# Reading a Binding Site, One Mutation at a Time

How does a small protein hold on to a surface that is partly charged, partly polar and only here and there greasy? The site studied here poses that problem. Acidic side chains sit close to neutral glutamines, a histidine, and a small patch containing a tyrosine and a leucine. A binder has to answer the charges without giving up the close contact that oily and aromatic side chains provide.

The target is an HTH arsR-type domain-containing protein from Candidatus Woesearchaeota, and the binder is a nanobody. Every structure and every outcome below is computed, not measured; whether any of these designs binds in reality is unknown.

Target sequence: MQMSAKQTPKQTLASARHSPRMLAAFYKALGDEQRLAILRQLAQQGEQCICDIAHSLGRDQSVAYRHIRMLEAAGLVLTRKDGPYLLCRIAPGAKKHLEEPPCLKASRRR

Starting nanobody: DVQLQESGGGLVQAGGSLRLSCAASGSISDFRSVGWWRQAPGKEREFVARILNSGDTFLADSVKGRFTISIDSAENTLALQMNRLKPEDTAVYYCFASRSDQYWGQGTQVTVSS

This is the structural model for those sequences.
């Protein structure tokens, strides 16, 4: 089955977002302290380069880049080039995944 | 080497206004982003406001609608206009600039009395 370049992105991608494989990758991307910190920083402070993210994590740029690639693949971060810089921003709707889940709150009562 | 110098801090009554300025030894247009952070006694330093070289601005939720960040290109200064100040805004305010490295000012005290 061949998809037309003129009409493919929204209809095909929307269907794929609900597959079990896509959901598993999504939750893997969220399951890391540094990636959650990156998301919070981007949500609060706006678009930043990989260099700013690396400085905030106390890690080199290759580590920050790998985290960003995982978040981007999960649809949680968007990137764009601006000259020599790779700029990163939080994807629309991704902020809601930074809220504490009810089940985690209940487990702390013990 | 870049030097950042804050000014405009002081004591103000709740509901009042202050304007902070930050002068840079190099051109502010050379930075990817510039902004303000603050630290109250016994608390962690927290984000206040940031402006990108694109002109896009970002403000912490606690100050949206009350604070405005801007750059005066002619004066080569970063400004933070703080309106409707609350005692909770009491903190040392730091100027921040980023390009390949991050640069911080020495800080200026803002005290809001009730």
């Amino acid at each position: 089955m061949q998809m037309s370049a003129k009409q493919t992105p929204k209809q095909t991608l929307a269907s794929a977002r609900h597959s079990p494989r896509m959901l598993a990758a999504f939750y893997k991307a969220l399951g890391d302290e540094q990636r959650l910190a990156i998301l919070r920083q981007l949500a609060q402070q706006g678009e930043q380069c990989i260099c700013d993210i690396a400085h905030s994590l106390g890690r080199d740029q290759s580590v920050a880049y790998r985290h960003i690639r995982m978040l981007e693949a999960a649809g949680l971060v968007l990137t764009r080039k601006d000259g020599p810089y790779l700029l990163c921003r939080i994807a629309p709707g991704a902020k809601k995944h930074l809220e504490e889940p009810p089940c985690l709150k209940a487990s702390r009562r013990r | 080497d870049v030097q950042l110098q804050e000014s405009g801090g002081g004591l103000v009554q709740a509901g009042g206004s202050l304007r902070l300025s930050c002068a840079a030894s190099g051109s502010i247009s050379d930075f990817r982003s510039v902004g303000w952070w603050r630290q109250a006694p016994g608390k962690e330093r927290e984000f206040v406001a940031r402006i990108l070289n694109s002109g896009d601005t970002f403000l912490a939720d606690s100050v949206k609608g009350r604070f405005t960040i801007s750059i005066d290109s002619a004066e080569n200064t970063l400004a933070l206009q703080m309106n409707r100040l609350k005692p909770e805004d009491t903190a040392v305010y730091y100027c921040f600039a980023s390009r390949s490295d991050q640069y911080w000012g020495q800080g200026t005290q803002v005290t809001v009395s009730s």

Residues are numbered sequentially along each chain, not by an antibody scheme. On the target, the site includes Q44, Q45 and D52 on helices, E47 and C49 on a loop, and D82, Y85 and L87 on strands. Each round mutates the working design, the best one so far, and a mutation is carried forward only if the prediction improves.

## 1. Positions 98 and 101

Can two residues of the binder's CDR3 loop take larger side chains? The mutations are S to T at position 98 and D to Y at position 101. S98 hydrogen-bonds to the target's D52, while D101 has no steady contact with the target.

The double mutant is less likely to bind, by the model, so the starting design stays. The model does not settle on a reliable placement, leaving no new contacts to read. Threonine keeps serine's hydroxyl, so added bulk at one or both positions is a possible cause, but the pair cannot be separated.

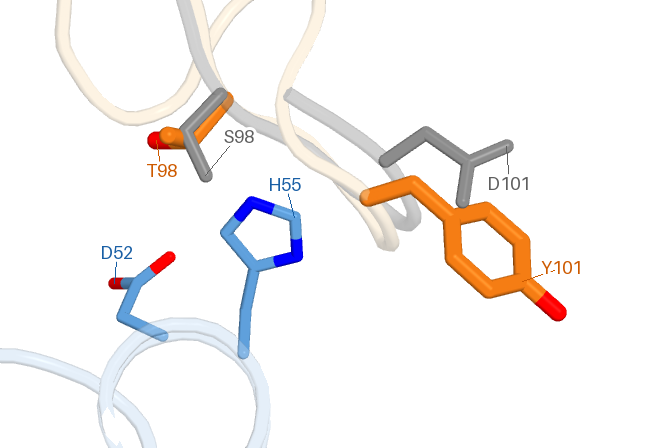
S to T at position 98 and D to Y at position 101, near target residues D52 and H55; old side chains are gray, new ones orange and the target's residues blue. The close-ups each come from a single predicted structure, whose polar contacts are dashed; some don't hold up in repeat predictions, and the text doesn't count them.

## 2. Positions 34, 100 and 102

What if CDR3 is trimmed while a CDR1 residue grows? The mutations are V to M at position 34, S to G at position 100 and Q to G at position 102. Of the three original residues, only Q102 has a steady contact, lying against the target's H55.

The variant comes out behind in the prediction, and the working design is unchanged. Again the predicted placement is too uncertain to interpret. Glycine has no side chain to cover H55, which may contribute, though three mutations arrive together and none can be singled out.

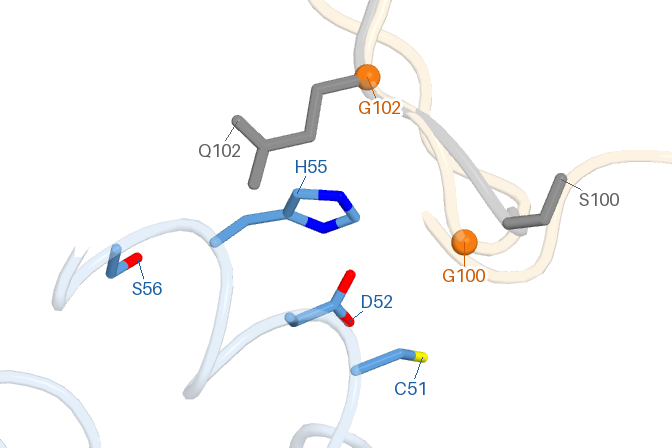
S to G at position 100 and Q to G at position 102, laid onto the earlier design's pose, with target residues C51, D52, H55 and S56.

## 3. Positions 32, 52 and 58

How much freedom is there across CDR1 and CDR2? The mutations are R to H at position 32, L to Y at position 52 and F to I at position 58. R32 does a lot: it packs against C49, Y85 and L87 and forms a salt bridge with D52. L52 only grazes E47, and F58 rests on Q45 and G46.

By the model, this triple mutant is less likely to bind, and it is set aside. No dependable new contacts emerge. Histidine is smaller than arginine and may cover less of the surface around position 32, but the other two mutations could matter as much.

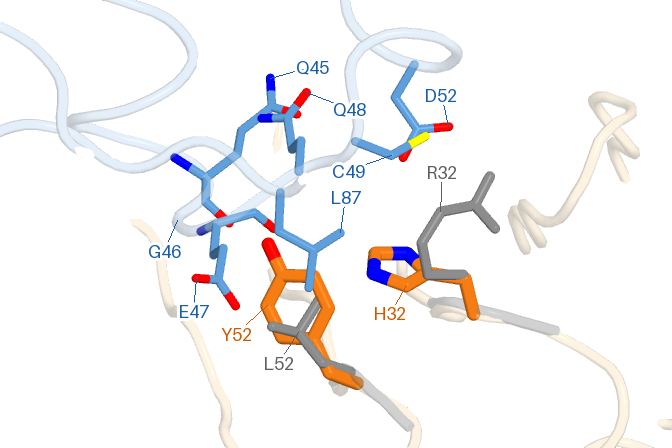
R to H at position 32 and L to Y at position 52, laid onto the earlier design's pose, with target residues including E47, C49, D52 and L87.

## 4. Positions 53 and 100

Can residues that touch nothing still matter? The mutations are N to R at position 53 and S to G at position 100. Neither N53 nor S100 has a steady contact with the target.

This pair comes out ahead in the prediction, and both mutations join the working design. The contacts do not fully explain why. R53 still touches nothing steadily, and G100 makes only light contact with C49, C51, D52 and Y85. Elsewhere, R32 trades its salt bridge with D52 for one with D82 and leaves C49, while R50 loses a salt bridge with D52. An extra positive charge near an acidic site may help, but the pair is not separated.

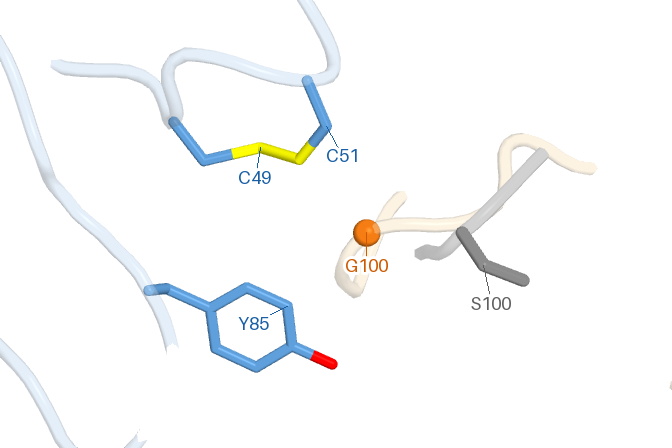
S to G at position 100, with target residues C49, C51 and Y85.

## 5. Position 102

Does a charged side chain suit the place where Q102 sits? The mutation is Q to R. In the working design, Q102 hydrogen-bonds to D52 and H55 and also packs against H55.

The answer is yes, by the model: the variant is more likely to bind, and R102 is carried forward. It keeps its packing on H55 and now forms a salt bridge with D52. Because this is a single mutation, the gain belongs to it, and the likely reason is that a positive charge answers the negative one on D52.

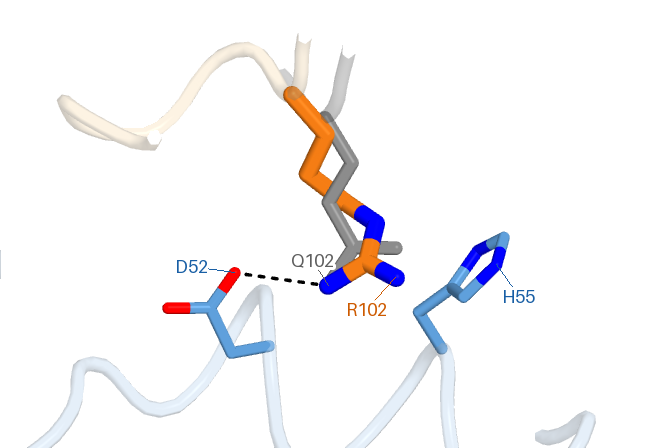
Q to R at position 102, with target residues D52 and H55.

## 6. Position 58

What does one hydroxyl group do at the edge of the interface? The mutation is F to Y. F58 is a CDR2 residue whose ring lies on the target's Q45 and G46.

The prediction is level, so F58 remains in the working design. Y58 keeps both contacts and adds Q44. Tyrosine is as aromatic as phenylalanine, which probably explains why so little changes.

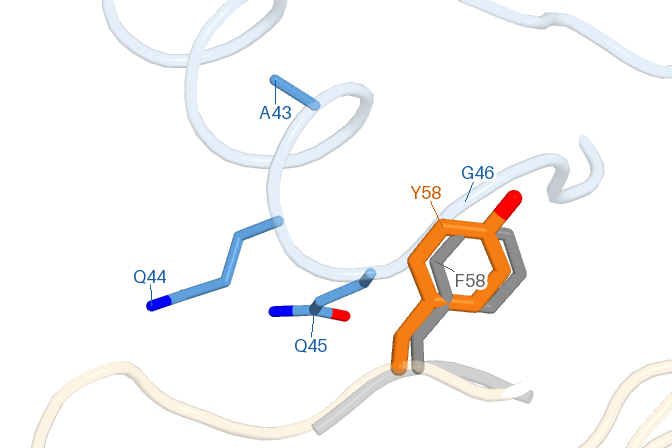
F to Y at position 58, with target residues A43, Q44, Q45 and G46.

## 7. Positions 50, 58 and 98

Can three contact residues change at once? The mutations are R to Y at position 50, F to E at position 58 and S to A at position 98. R50 packs on Q45 and uses its side chain to hydrogen-bond to the backbone of Q45 and E47. F58 covers Q45 and G46, and S98 now touches D52 only lightly.

The variant falls far behind in the prediction and is dropped. Its placement is not trustworthy enough to show what replaces the old contacts. Glutamate puts a negative charge near the target's E47, a plausible source of repulsion, yet the blame cannot be divided among the three.

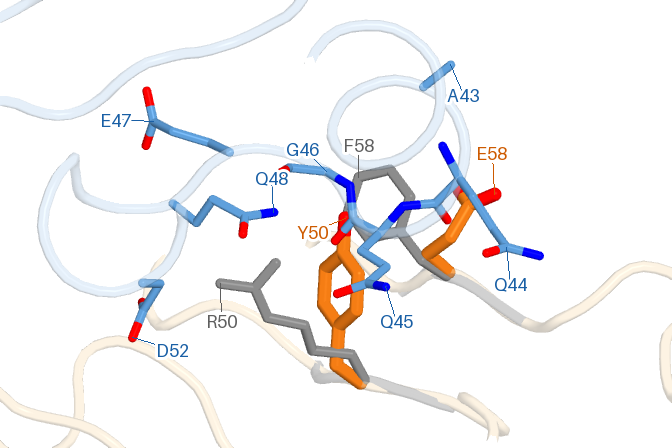
R to Y at position 50 and F to E at position 58, laid onto the earlier design's pose, with target residues including Q45, G46, E47 and D52.

## 8. Position 58

Is any greasy side chain good enough on Q45 and G46? The mutation is F to L, which replaces a flat ring with a branched chain.

By the model, the variant is far less likely to bind, and F58 stays. No reliable set of contacts comes with it. This is a single mutation, so the loss is its own; leucine is hydrophobic but not aromatic, which suggests that the ring matters here.

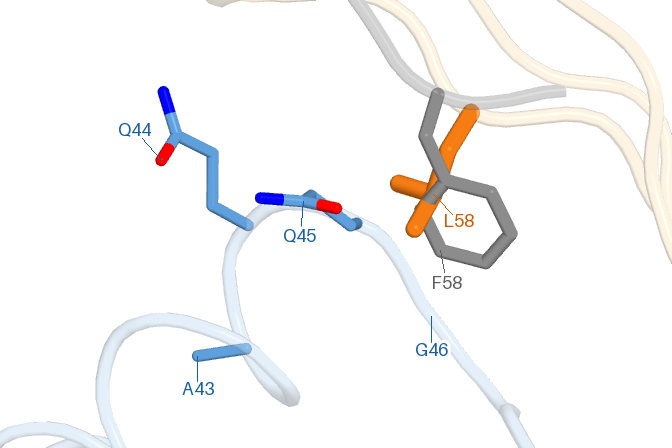
F to L at position 58, with target residues A43, Q44, Q45 and G46.

## 9. Positions 50 and 98

What if the charge at position 50 is reversed? The mutations are R to D at position 50 and S to T at position 98. R50 still packs on Q45 and hydrogen-bonds to the backbone of Q45 and E47, while S98 lightly touches D52.

The pair lands far behind in the prediction, leaving the working design as it was. The model offers no firm placement for either new residue. Aspartate near the target's E47 and D52 probably brings repulsion, although the change at position 98 may share the blame.

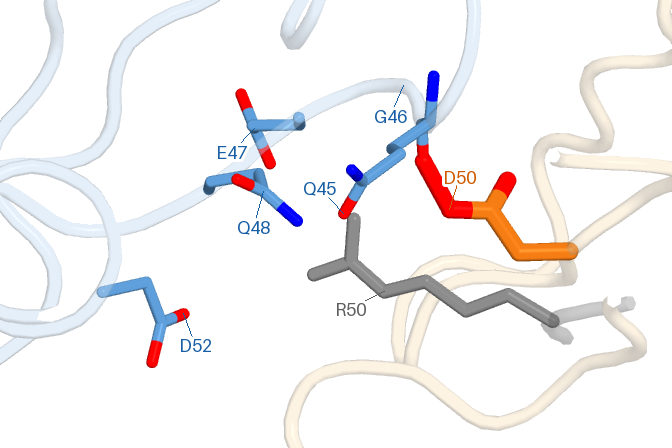
R to D at position 50, with target residues Q45, G46, E47, Q48 and D52.

## 10. Positions 58 and 98

Could histidine serve in both places? The mutations are F to H at position 58 and S to H at position 98. F58 packs on Q45 and G46; S98 just reaches D52.

The double mutant is far less likely to bind, by the model, and neither histidine is kept. The new contacts cannot be read with confidence. Histidine is aromatic but more polar than phenylalanine, and much larger than serine, so either swap could be at fault.

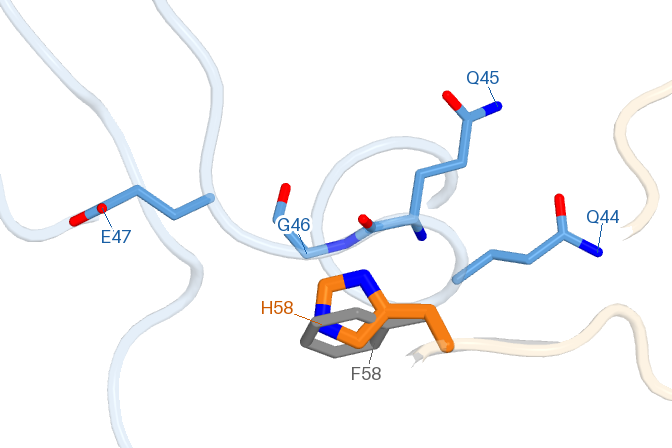
F to H at position 58, laid onto the earlier design's pose, with target residues Q44, Q45, G46 and E47.

## 11. Position 58

Does a different branched side chain fare differently on its own? The mutation is F to I, again at the residue that covers Q45 and G46.

It ends up far behind in the prediction, and F58 holds its place. This time the contacts are readable, and I58 still packs on Q45 and G46, so the list of contacts does not explain the loss. The missing aromatic ring is the likely reason.

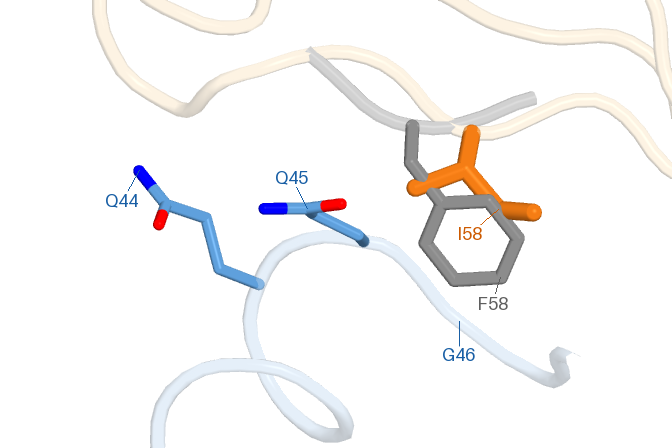
F to I at position 58, with target residues Q44, Q45 and G46.

## 12. Position 102

Is positive charge all that matters beside D52? The mutation is R to K. R102 forms a salt bridge with D52 and packs on H55.

The lysine variant comes out behind in the prediction, so R102 stays. K102 keeps the salt bridge but loses the packing on H55. Charge alone seems not to be enough at this position.

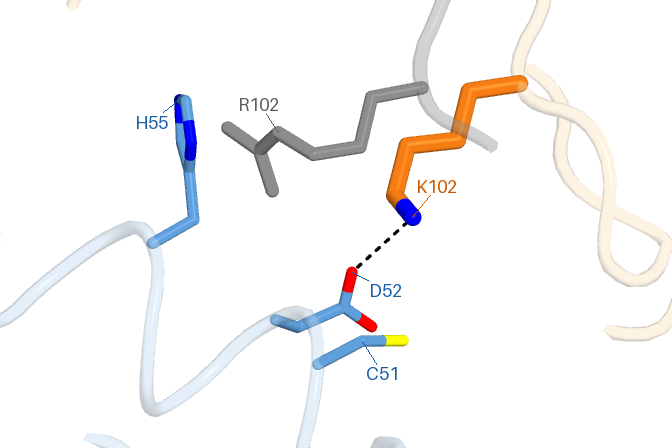
R to K at position 102, with target residues C51, D52 and H55.

## 13. Position 102

And if the contact with H55 is preserved instead? The mutation is R to H, starting from the same salt bridge with D52 and the same packing on H55.

This variant, too, is less likely to bind, by the model, and is not adopted. H102 still packs on H55 but has a hydrogen bond to D52 in place of the salt bridge. Histidine is often uncharged, so a weaker answer to D52's negative charge is the probable cause.

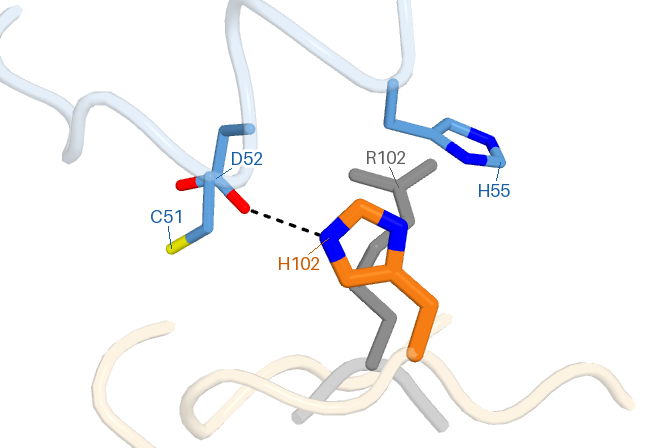
R to H at position 102, with target residues C51, D52 and H55.

## 14. Positions 30, 32 and 58

Can an aromatic residue take over from the arginine in CDR1? The mutations are D to S at position 30, R to Y at position 32 and F to Y at position 58. D30 has no steady contact. R32 forms a salt bridge with D82 and packs on Y85 and L87, while F58 lies on Q45 and G46.

The triple mutant comes out far ahead in the prediction, and all three mutations enter the working design. Y32 packs on Q48, C49, D52, Y85 and L87, and hydrogen-bonds to D52 and to the backbone of C49. Y58 reaches E47 as well as Q45 and G46, L52 now packs on E47, and S30 lightly touches Y85. One drawback is that the binder's D56 sits near E47, which has the same charge.

Tyrosine can both pack and hydrogen-bond, which plausibly suits this mixed surface. F to Y at position 58 was level on its own earlier, but the three shares cannot be separated here.

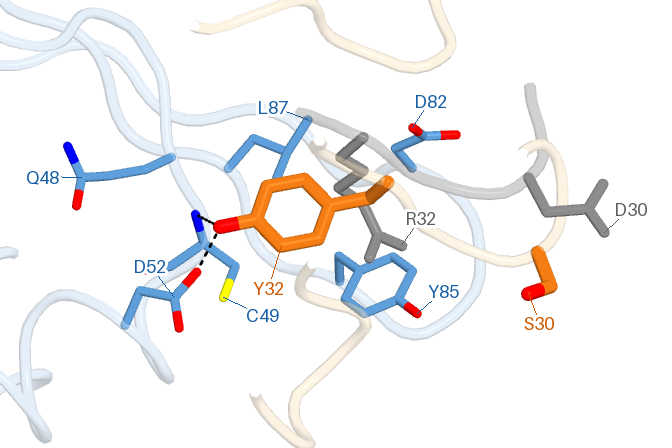
R to Y at position 32 and D to S at position 30, with target residues Q48, C49, D52, D82, Y85 and L87.

## 15. Positions 30, 32 and 50

How well do smaller or more polar side chains hold this surface? The mutations are S to N at position 30, Y to H at position 32 and R to S at position 50. S30 brushes Y85, Y32 has the broad contacts just described, and R50 hydrogen-bonds to the backbone of Q45 and E47.

The variant is far less likely to bind, by the model, and the working design stands. H32 packs only on C49 and L87, with no hydrogen bonds; S50 merely grazes Q45; N30 has no steady contact. The smaller side chains at positions 32 and 50 probably leave too much uncovered, though the three effects remain mixed.

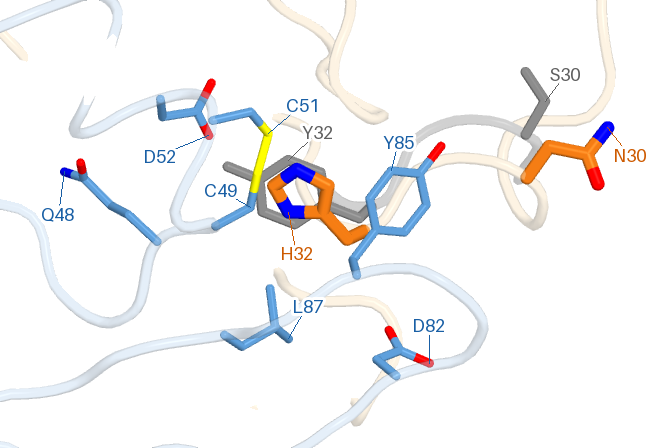
Y to H at position 32 and S to N at position 30, with target residues including C49, D52, Y85 and L87.

## 16. Positions 32 and 58

What if the earlier residues return at two positions while S30 stays? The mutations are Y to R at position 32 and Y to F at position 58. Y32 packs and hydrogen-bonds across the site, and Y58 covers Q45, G46 and E47.

The prediction puts this variant far behind, and both tyrosines are kept. R32 regains its salt bridge with D82 but packs only on L87. F58 loses E47, and so does L52. The salt bridge apparently does not repay the lost packing and hydrogen bonds, and S30 alone does not preserve the gain.

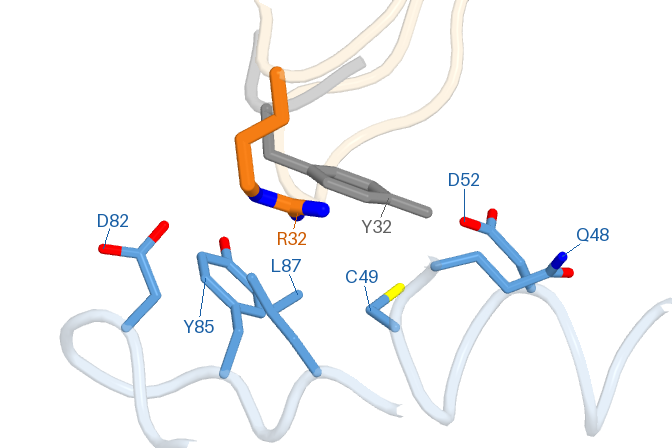
Y to R at position 32, with target residues Q48, C49, D52, D82, Y85 and L87.

## 17. Position 102

Can a purely greasy residue sit between D52 and H55? The mutation is R to L. R102 now forms a salt bridge with D52, and it both hydrogen-bonds to and packs on H55.

Leucine leaves the design far less likely to bind, by the model, so R102 remains. L102 still packs on H55, but both polar links are gone, and Y58 also loses its packing on E47. An uncharged, nonpolar side chain cannot answer D52, which is the likely cause.

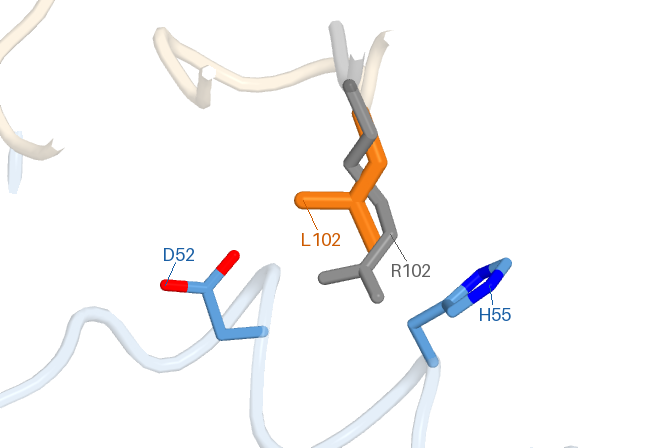
R to L at position 102, with target residues D52 and H55.

## 18. Position 99

Does a side chain matter when the recorded contact comes from the backbone? The mutation is R to V. R99 hydrogen-bonds to Y85 through its own backbone.

The variant comes out behind in the prediction, and R99 stays. V99 keeps that backbone hydrogen bond, and R53 even gains one to the backbone of D82, so the contacts do not explain the result. Losing a positive charge near an acidic site is one possibility.

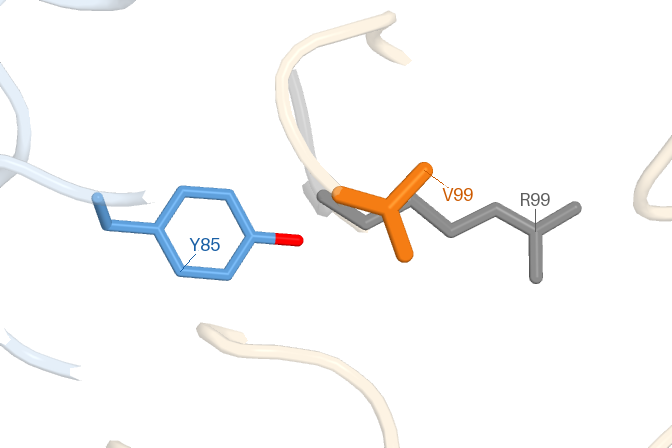
R to V at position 99, with target residue Y85.

## The design that remains

The best design overall is the one reached in round 14. It differs from the start by S30, Y32, R53, Y58, G100 and R102, and it is far more likely to bind than the start, by the model. Its predicted interface is held with moderate confidence.

Final nanobody: DVQLQESGGGLVQAGGSLRLSCAASGSISSFYSVGWWRQAPGKEREFVARILRSGDTYLADSVKGRFTISIDSAENTLALQMNRLKPEDTAVYYCFASRGDRYWGQGTQVTVSS

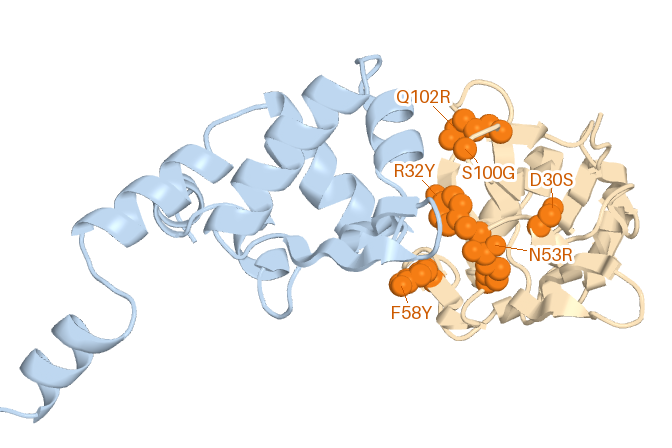
The whole final complex, with the target pale blue, the binder pale orange and the side chains that differ from the start shown as orange spheres.

## What this target wants from a binder

The clearest lesson concerns position 102, facing D52 and H55. The predictions favor arginine, which pairs with the acid and packs on the histidine. Glutamine, lysine, histidine and leucine each fall short when tested alone.

At position 58, over Q45 and G46, they favor a flat aromatic ring. Phenylalanine and tyrosine are level in the one direct comparison, while leucine and isoleucine do far worse. Histidine and glutamate also fail there, but only alongside other mutations.

At position 32, tyrosine looks best, packing around C49, Y85 and L87 and hydrogen-bonding to D52. Arginine and histidine fare worse, though always in company, so this advice is less certain.

Position 50 appears to want its arginine, which holds the backbone of Q45 and E47; tyrosine, aspartate and serine all accompany large predicted losses, never alone. Serine at position 98, hydrogen-bonded to D52 in the final model, is likewise best left in place, with the same caution. F47, never mutated, packs on Q44 and Q45.

R53 forms a salt bridge with D82 in the final model, but its benefit was never separated from that of G100. Keeping R99 is also favored, for reasons the contacts leave open.

What to avoid, then, is added negative charge near E47 and D52, non-aromatic side chains at position 58, and any replacement at position 102 that keeps only the charge or only the packing. On this surface, the predictions favor side chains that do two jobs at once.